User: The target is a DsrE family protein from Desulfovibrio, possibly a single domain of it: MQPDTERQPEKLCIIWSSRDPEVARNLVFMYGGNALPKGWWKEVTLVVWGPSQQMLAFDAATRKELSLLQERGVHIIACRACAERYNLTAVLEEMGLEVDYVGAFFTSVLKSPEWSSVTF

The starting binder is a nanobody: QVQLQESGGGLVQAGGSLRLSCAASGYTYIIYEMGWYRQAPGKEREFVAAIGRLGSAKYADSVKGRFTISRDNAKNTVYLQMNSLKPEDTAVYYCAARIQFKPNEYYWGQGTQVTVSS

The two are predicted to dock like this:
């Protein structure tokens, strides 16, 4: 029996890296889209980090799915370092996506008992 | 749906300091960047400073080294610490919020007057 006073993480950081649309639809958007409405997490941040930016930049359906996640309260941030390497910074900013350096943030997530993280 | 409320403006002598605050309320989870613009009489509104959700800050060249923007995400509040104020900093300062997926839409506060006398 676990004690009721034991702290458990309340915040989730999802790293979305895969360019595979099946991973996006069936893992990232499905779990990310349910995490807050189902009450599984108090806060969810989705970080678009890596090849997923190439899919997002050129796929209107994916952009629509991300806006639905935001409507459900998910915080969405794209990694600026990756966007710079892909030369996608302007495209991502023009669609209205927050683009920022995420290394220090993610390090704080990994070291914090308040956070869990998962990479897709 | 988002409302912004500024405070902290006033009259100060050149070389002095002021700290502005702006609290956001309503659907604040759609905001990713908050900042400050200013408008002097007879001039167009100009950018002063902005800060993202993770704390990355941007400044106009005219205020770099004198102004510091900071953000408390738990309170949905942004602060502008203004040091070494000059008469040319006199303006109405407006809090602004940018909204994810709507890059050309801003929410604005009503403004707070900052007057720097020589």
């Amino acid at each position: 029996m676990q004690p009721d006073t034991e702290r458990q993480p309340e915040k989730l950081c999802i790293i979305w890296s895969s360019r595979d649309p099946e991973v996006a639809r069936n893992l990232v958007f499905m779990y990310g889209g349910n995490a807050l409405p189902k009450g599984w997490w108090k806060e969810v941040t989705l970080v678009v980090w890596g090849p997923s930016q190439q899919m997002l930049a050129f796929d209107a359906a994916t952009r629509k799915e991300l806006s639905l996640l935001q409507e459900r309260g998910v915080h969405i941030i794209a990694c600026r370092a990756c966007a710079e390497r892909y030369n996608l910074t302007a495209v991502l900013e023009e669609m209205g996506l927050e683009v920022d350096y995420v290394g220090a943030f993610f390090t704080s997530v990994l070291k914090s008992p308040e956070w869990s993280s998962v990479t897709f | 749906q988002v409302q912004l409320q500024e405070s902290g403006g006033g009259l100060v002598q050149a070389g002095g300091s002021l700290r502005l605050s702006c609290a956001a309320s309503g659907y604040t989870y759609i905001i990713y960047e908050m900042g400050w613009y200013r408008q002097a009489p007879g001039k167009e509104r100009e950018f002063v400073a902005a800060i993202g959700r993770l704390g990355s800050a941007k400044y106009a060249d005219s205020v770099k080294g004198r102004f510091t923007i900071s953000r408390d995400n738990a309170k949905n509040t942004v602060y502008l610490q203004m040091n070494s104020l000059k008469p040319e900093d006199t303006a109405v300062y407006y809090c602004a919020a940018r909204i994810q997926f709507k890059p050309n839409e801003y929410y604005w506060g009503q403004g707070t007057q900052v007057t720097v006398s020589s």

Where do they meet?

Expert: The site spans helical target residues such as Leu66, Gln70 and Phe105, a strand from His75 to Ile77, and a loop from Gly96 to Tyr101. The binder's CDR1 lies near Gly73, its CDR2 over Ile77 and Glu98, and its CDR3 near Leu66 and Leu97. Numbering is sequential along each chain, not an antibody scheme. All structures and binding effects here are computed, not measured.

User: What does Y29N/F101M do?

Expert: The pair is predicted to strengthen binding and becomes the working design. In CDR1, Asn29 keeps the tyrosine's contact with target Gly73 but loses Glu71. In CDR3, Met101 gives up the ring's contacts with target Ser67 and Ile76, retaining Leu66, Gln70, Leu97 and a backbone hydrogen bond to Gly96. Flexible methionine may suit those leucines, though neither mutation is tested alone.

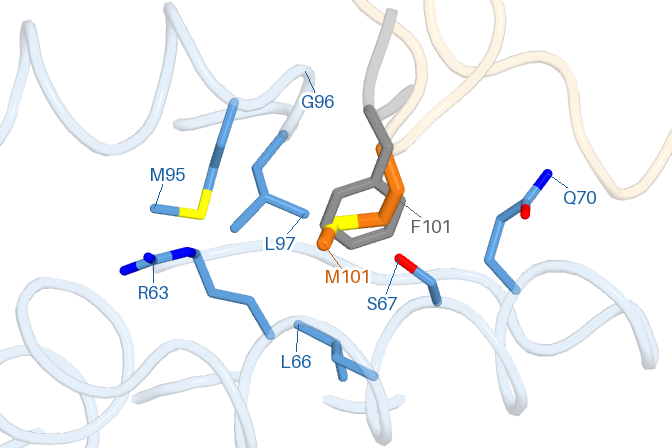
F101M, with the old side chain gray, the new one orange, and target residues including Leu66, Gln70 and Leu97 blue. Only one of the repeated predictions is pictured each time, with dashes for its possible hydrogen bonds; the text follows the consensus of the predictions, so the two can differ.

User: And L54Y in CDR2?

Expert: Predicted binding weakens, so leucine stays. Leu54 rests against target Ile77, Asp100 and Phe105. Tyrosine keeps Ile77 and Phe105, adds Glu98 and hydrogen bonds to Thr45, but leaves Asp100. The larger ring may fit this partly hydrophobic patch less comfortably despite its new bond.

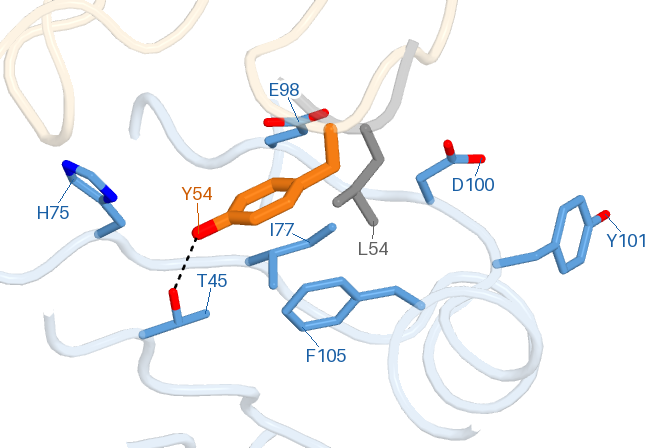
L54Y beside target Thr45, Ile77, Asp100 and Phe105.

User: What about I30N?

Expert: It leaves predicted binding about the same and is not kept. Binder Ile30 leans on target Gln70, whereas asparagine only grazes Gln70 and Gly73. That hydrophobic contact seems to contribute little.

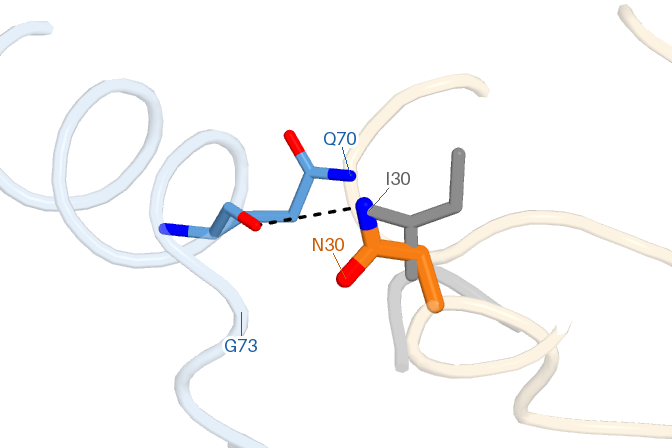
I30N near target Gln70 and Gly73.

User: How does K102E fare?

Expert: It is predicted to weaken binding greatly, and Lys102 remains. This CDR3 lysine only brushes target Met95, and glutamate just skims Met95 and Gly96, so the contacts do not explain the drop. One possibility is that the charge reversal is unwelcome near the target's acidic Glu93, Glu94 and Glu98.

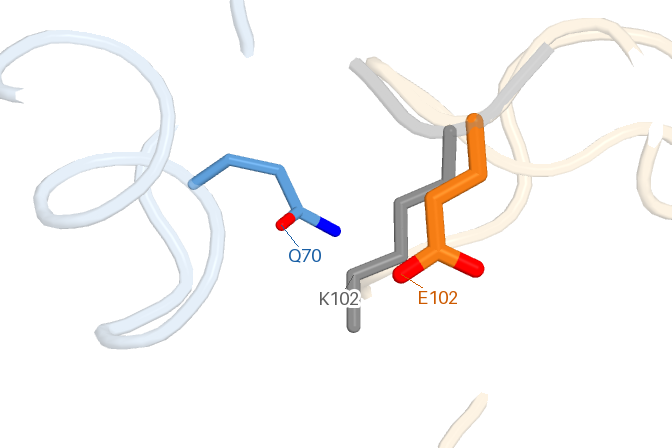
K102E, shown with target Gln70.

User: What happens with M101Q?

Expert: Binding is predicted to weaken sharply, so Met101 stays. Glutamine loses target Leu66, Leu97 and the backbone bond to Gly96, keeping only a faint touch on Gln70, and the binder's pose shifts. The side chains are similar in length, which suggests that a polar amide cannot replace methionine's hydrophobic end between the leucines.

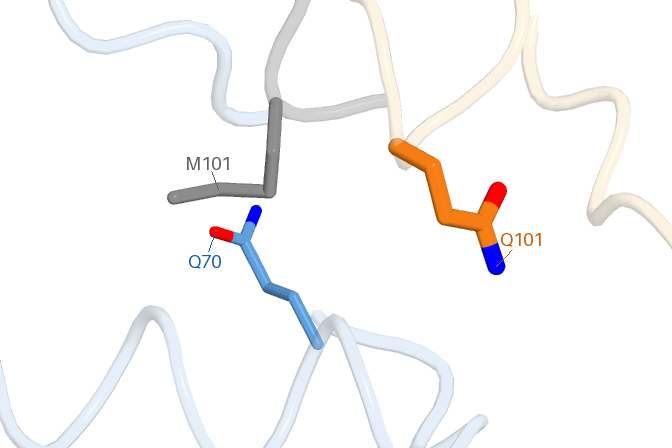
M101Q near target Gln70, with the old binder laid onto the new pose.

User: And N29Y/L54I/M101H?

Expert: This design is predicted to weaken binding and is set aside. Binder Tyr29 meets target Glu71 instead of Gly73, while Ile54 preserves leucine's contacts. His101 keeps Gln70 and the Gly96 bond but loses both target leucines, and the pose moves. That echoes glutamine at 101, although the three mutations cannot be judged separately.

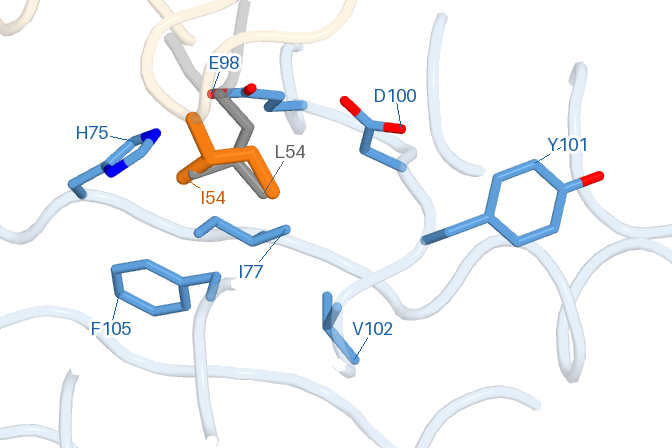
L54I among target Ile77, Asp100 and Phe105.

User: What does R53W do?

Expert: It is predicted to strengthen binding and joins the working design. Arg53 in CDR2 touches target His75 and forms a salt bridge with Glu98. Tryptophan gives up the bridge, keeps His75 and its own backbone bond to Glu98, and reaches Ile77 and Phe105. Binder Asn29 also gains a backbone hydrogen bond to target His75. Covering hydrophobic surface with a broad ring appears to be worth more here than pairing charges.

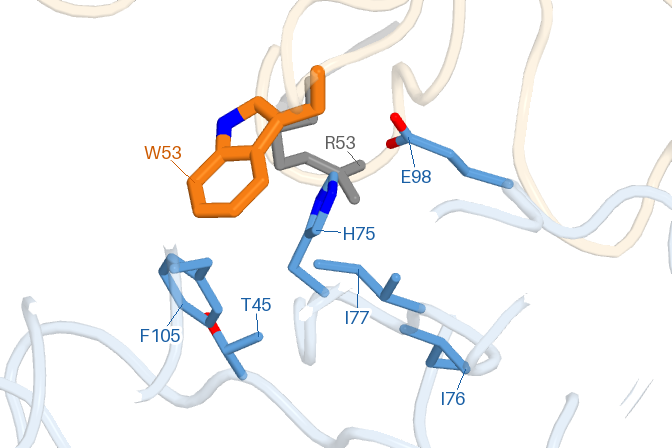
R53W with target His75, Ile77, Glu98 and Phe105.

User: How about Y27S?

Expert: Predicted binding is essentially unchanged, and the working design keeps Tyr27. This CDR1 tyrosine hydrogen bonds to the backbone of target Glu71 and Gly73, while serine makes no lasting contact. Those bonds look dispensable, perhaps because water can replace them.

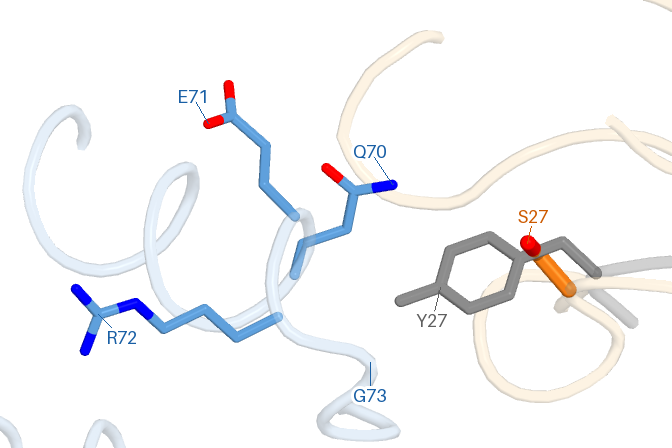
Y27S beside target Gln70, Glu71, Arg72 and Gly73.

User: What comes of W53N/G55N?

Expert: Weaker binding is predicted, so neither is adopted. Binder Asn53 adds a hydrogen bond to target Glu98 but abandons His75, Ile77 and Phe105, and neighboring Leu54 loses its hold on Glu98. Position 55 has no stable target contact with either residue. Losing the tryptophan's coverage is the likely cost, though removing glycine could also strain the loop.

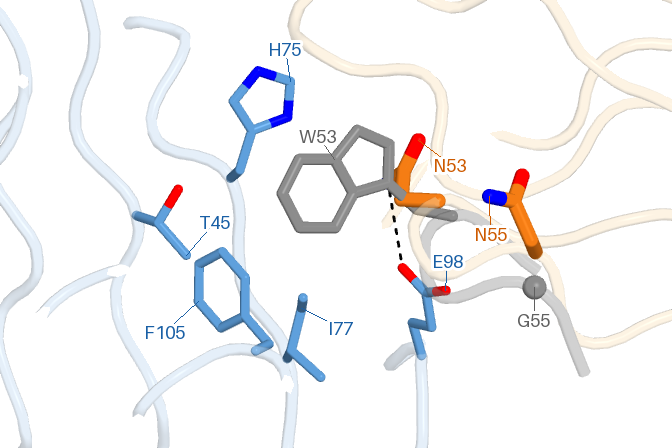
W53N/G55N with target His75, Ile77, Glu98 and Phe105.

User: And L54G?

Expert: It is predicted to weaken binding severely and is dropped. The backbone bond to target Glu98 survives, but leucine's side-chain contacts with Ile77, Glu98, Asp100 and Phe105 vanish. Glycine presumably leaves that patch uncovered and may loosen CDR2.

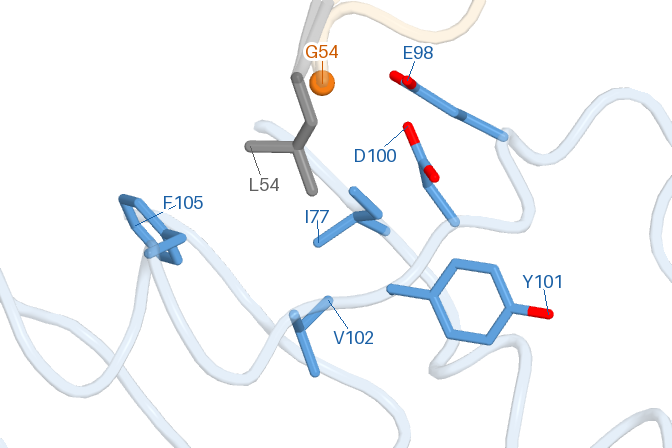
L54G facing target Ile77, Glu98, Asp100 and Phe105.

User: What about L54K?

Expert: Here too, predicted binding is much weaker, and Leu54 stays. Lysine reaches the same target residues but forms no salt bridge with Glu98 or Asp100, and binder Trp53 loses target Ile77. An unpaired charge beside Ile77 and Phe105 is probably costly. With tyrosine and glycine, this suggests that both size and hydrophobicity matter at 54.

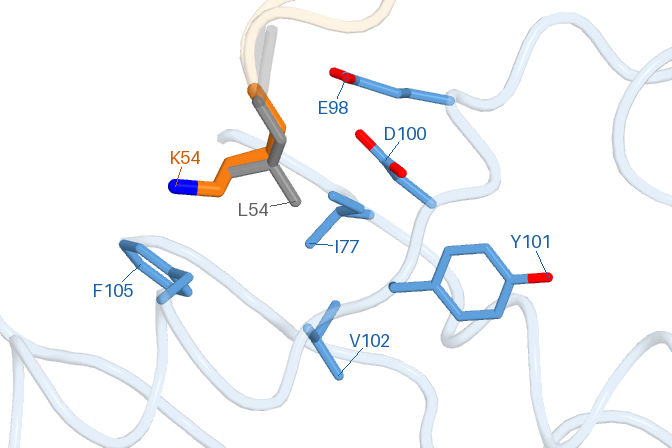
L54K amid target Ile77, Glu98, Asp100 and Phe105.

User: How does N29F/W53R/M101L do?

Expert: The combination is predicted to weaken binding greatly and is not kept. Binder Phe29 loses the backbone bond to target His75. Arg53 restores the Glu98 salt bridge and bonds to Ile76's backbone, but releases Ile77 and Phe105. Leu101 keeps both target leucines while exchanging Gln70 for Ser67. Reversing R53W plausibly accounts for some of the loss, so this says little about leucine at 101 alone.

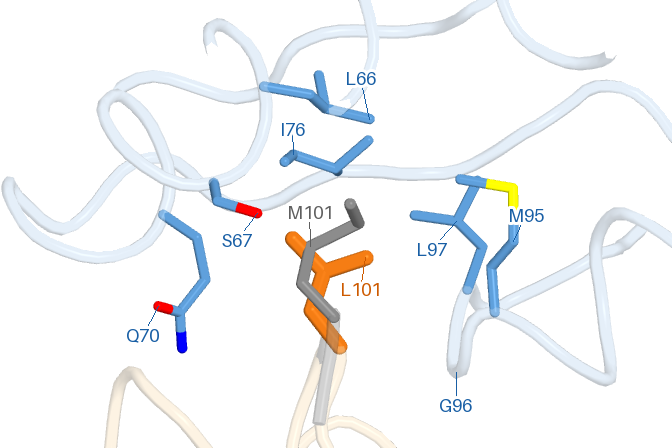
M101L with target Leu66, Ser67, Gln70 and Leu97.

User: What about Y27N/S56D/P103V?

Expert: A large weakening of binding is predicted, leaving the working design as it is. Binder Asn27 loses tyrosine's hydrogen bonds, as serine does at little cost. Asp56 loses the hydrogen bond from Ser56 to target Asp100 and puts like charges near each other. Val103 only skims the target's Glu94, Met95 and Gly96, where proline sits closely. Repulsion at 56 and a less rigid CDR3 are both plausible causes.

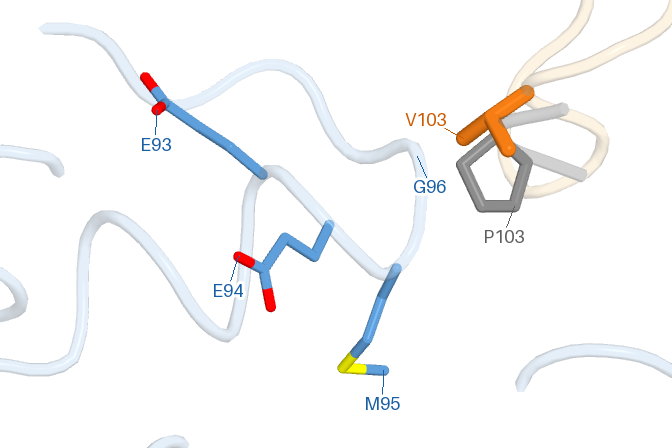
P103V beside target Glu93, Glu94, Met95 and Gly96.

User: And G52K/M101F?

Expert: These mutations are predicted to weaken binding and are not carried forward. Binder Gly52 hardly reaches target Glu98. Lysine presses against it and forms a salt bridge with Glu93, but also approaches positively charged Arg80. Phe101 adds target Ser67, Ile76 and Met95, while binder Pro103 loses Glu94. Repulsion or crowding may outweigh the added contacts, and either mutation could be responsible.

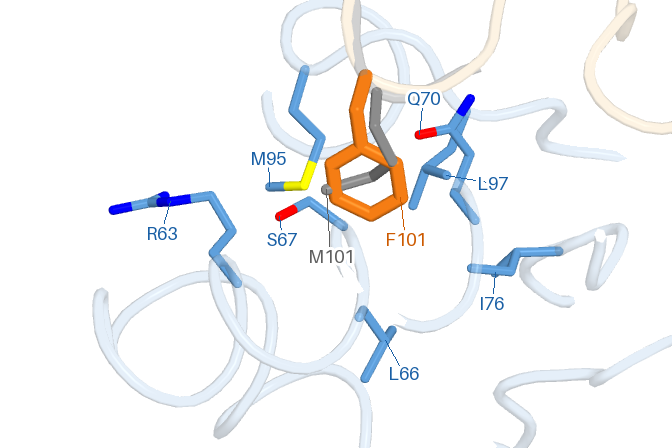
M101F with target Leu66, Ser67, Ile76, Met95 and Leu97.

User: What does N29D/M101F give?

Expert: Predicted binding weakens sharply, so Asn29 and Met101 remain. Binder Asp29 still touches target Gly73 but loses the backbone bond to His75, and brings negative charge to the region near Glu71. Phe101 adds target Arg63, Ser67 and Ile76. Both designs that restore phenylalanine fare worse despite its wider reach, which hints at a preference for methionine, but each includes another mutation.

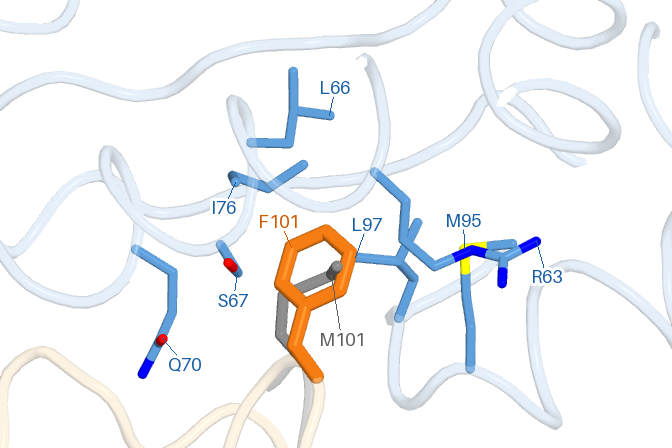
M101F among target Arg63, Leu66, Ser67, Gln70, Ile76 and Leu97.

User: How about I30Q/S56R/N104R?

Expert: Together they are predicted to strengthen binding, and all enter the working design. Binder Gln30 loosens the contact with target Gln70, much like asparagine. Arg56 trades serine's hydrogen bond for packing against target Asp100 and Arg80, despite sharing the latter's charge. Position 104 makes no sustained target contact before or after, and binder Tyr27 loses its hydrogen bonds. The contacts do not clearly explain the gain. Extra positive charge may suit the site's acidic residues, but no single mutation can take the credit.

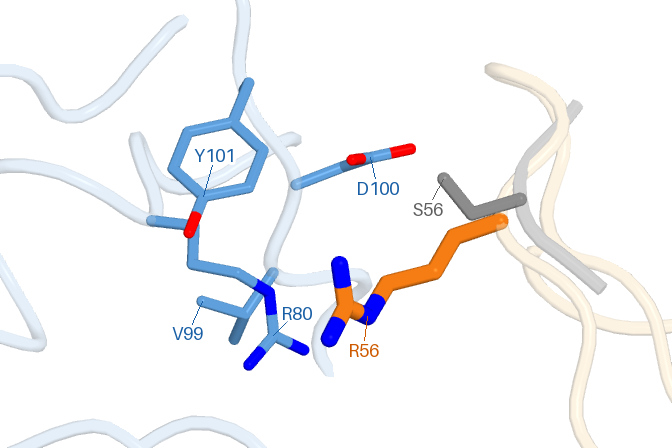
S56R beside target Arg80, Val99, Asp100 and Tyr101.

User: Which design is best overall?

Expert: The one carrying Y29N/I30Q/R53W/S56R/F101M/N104R. It is predicted to bind far more strongly than the start, and its interface is modelled with confidence: QVQLQESGGGLVQAGGSLRLSCAASGYTNQIYEMGWYRQAPGKEREFVAAIGWLGRAKYADSVKGRFTISRDNAKNTVYLQMNSLKPEDTAVYYCAARIQMKPREYYWGQGTQVTVSS

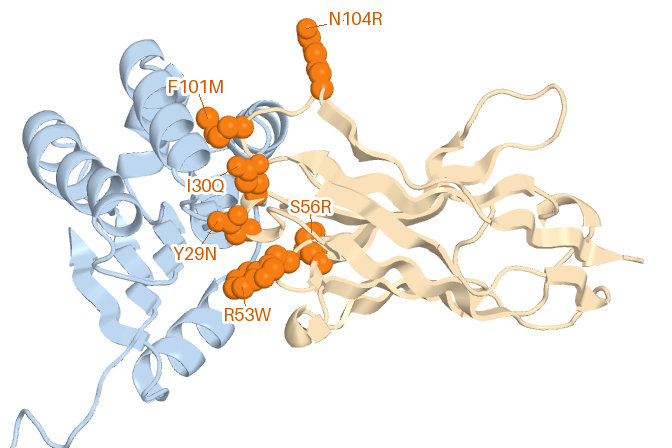
The final complex, with the target pale blue, the binder pale orange and side chains that differ from the start as orange spheres.

User: What does this target want from a binder?

Expert: The predictions favor covering two hydrophobic patches. In CDR2, a broad aromatic ring at 53 spans target His75, Ile77 and Phe105, beside a medium aliphatic side chain at 54, and both positions bond to Glu98 through their backbones. In CDR3, a flexible hydrophobic side chain at 101, with methionine the best supported, meets target Leu66 and Leu97 while its backbone bonds to Gly96.

Around these, binder Gln100 hydrogen bonds to the backbone of target Val74 and Ile76, and Tyr32 lies along Gly96 to Glu98, though neither is varied. Asn29, Pro103 and the arginines at 56 and 104 are favored only within combinations. Positions 27 and 30 appear to tolerate smaller polar residues.

The predictions argue against polar side chains at 101, against glycine, lysine or tyrosine at 54, and against trading Trp53 for polar bonds. Added negative charge also fares badly, most clearly at 102 and less certainly at 29 and 56. Positive charge seems acceptable at the margins, provided it stays off the hydrophobic patches.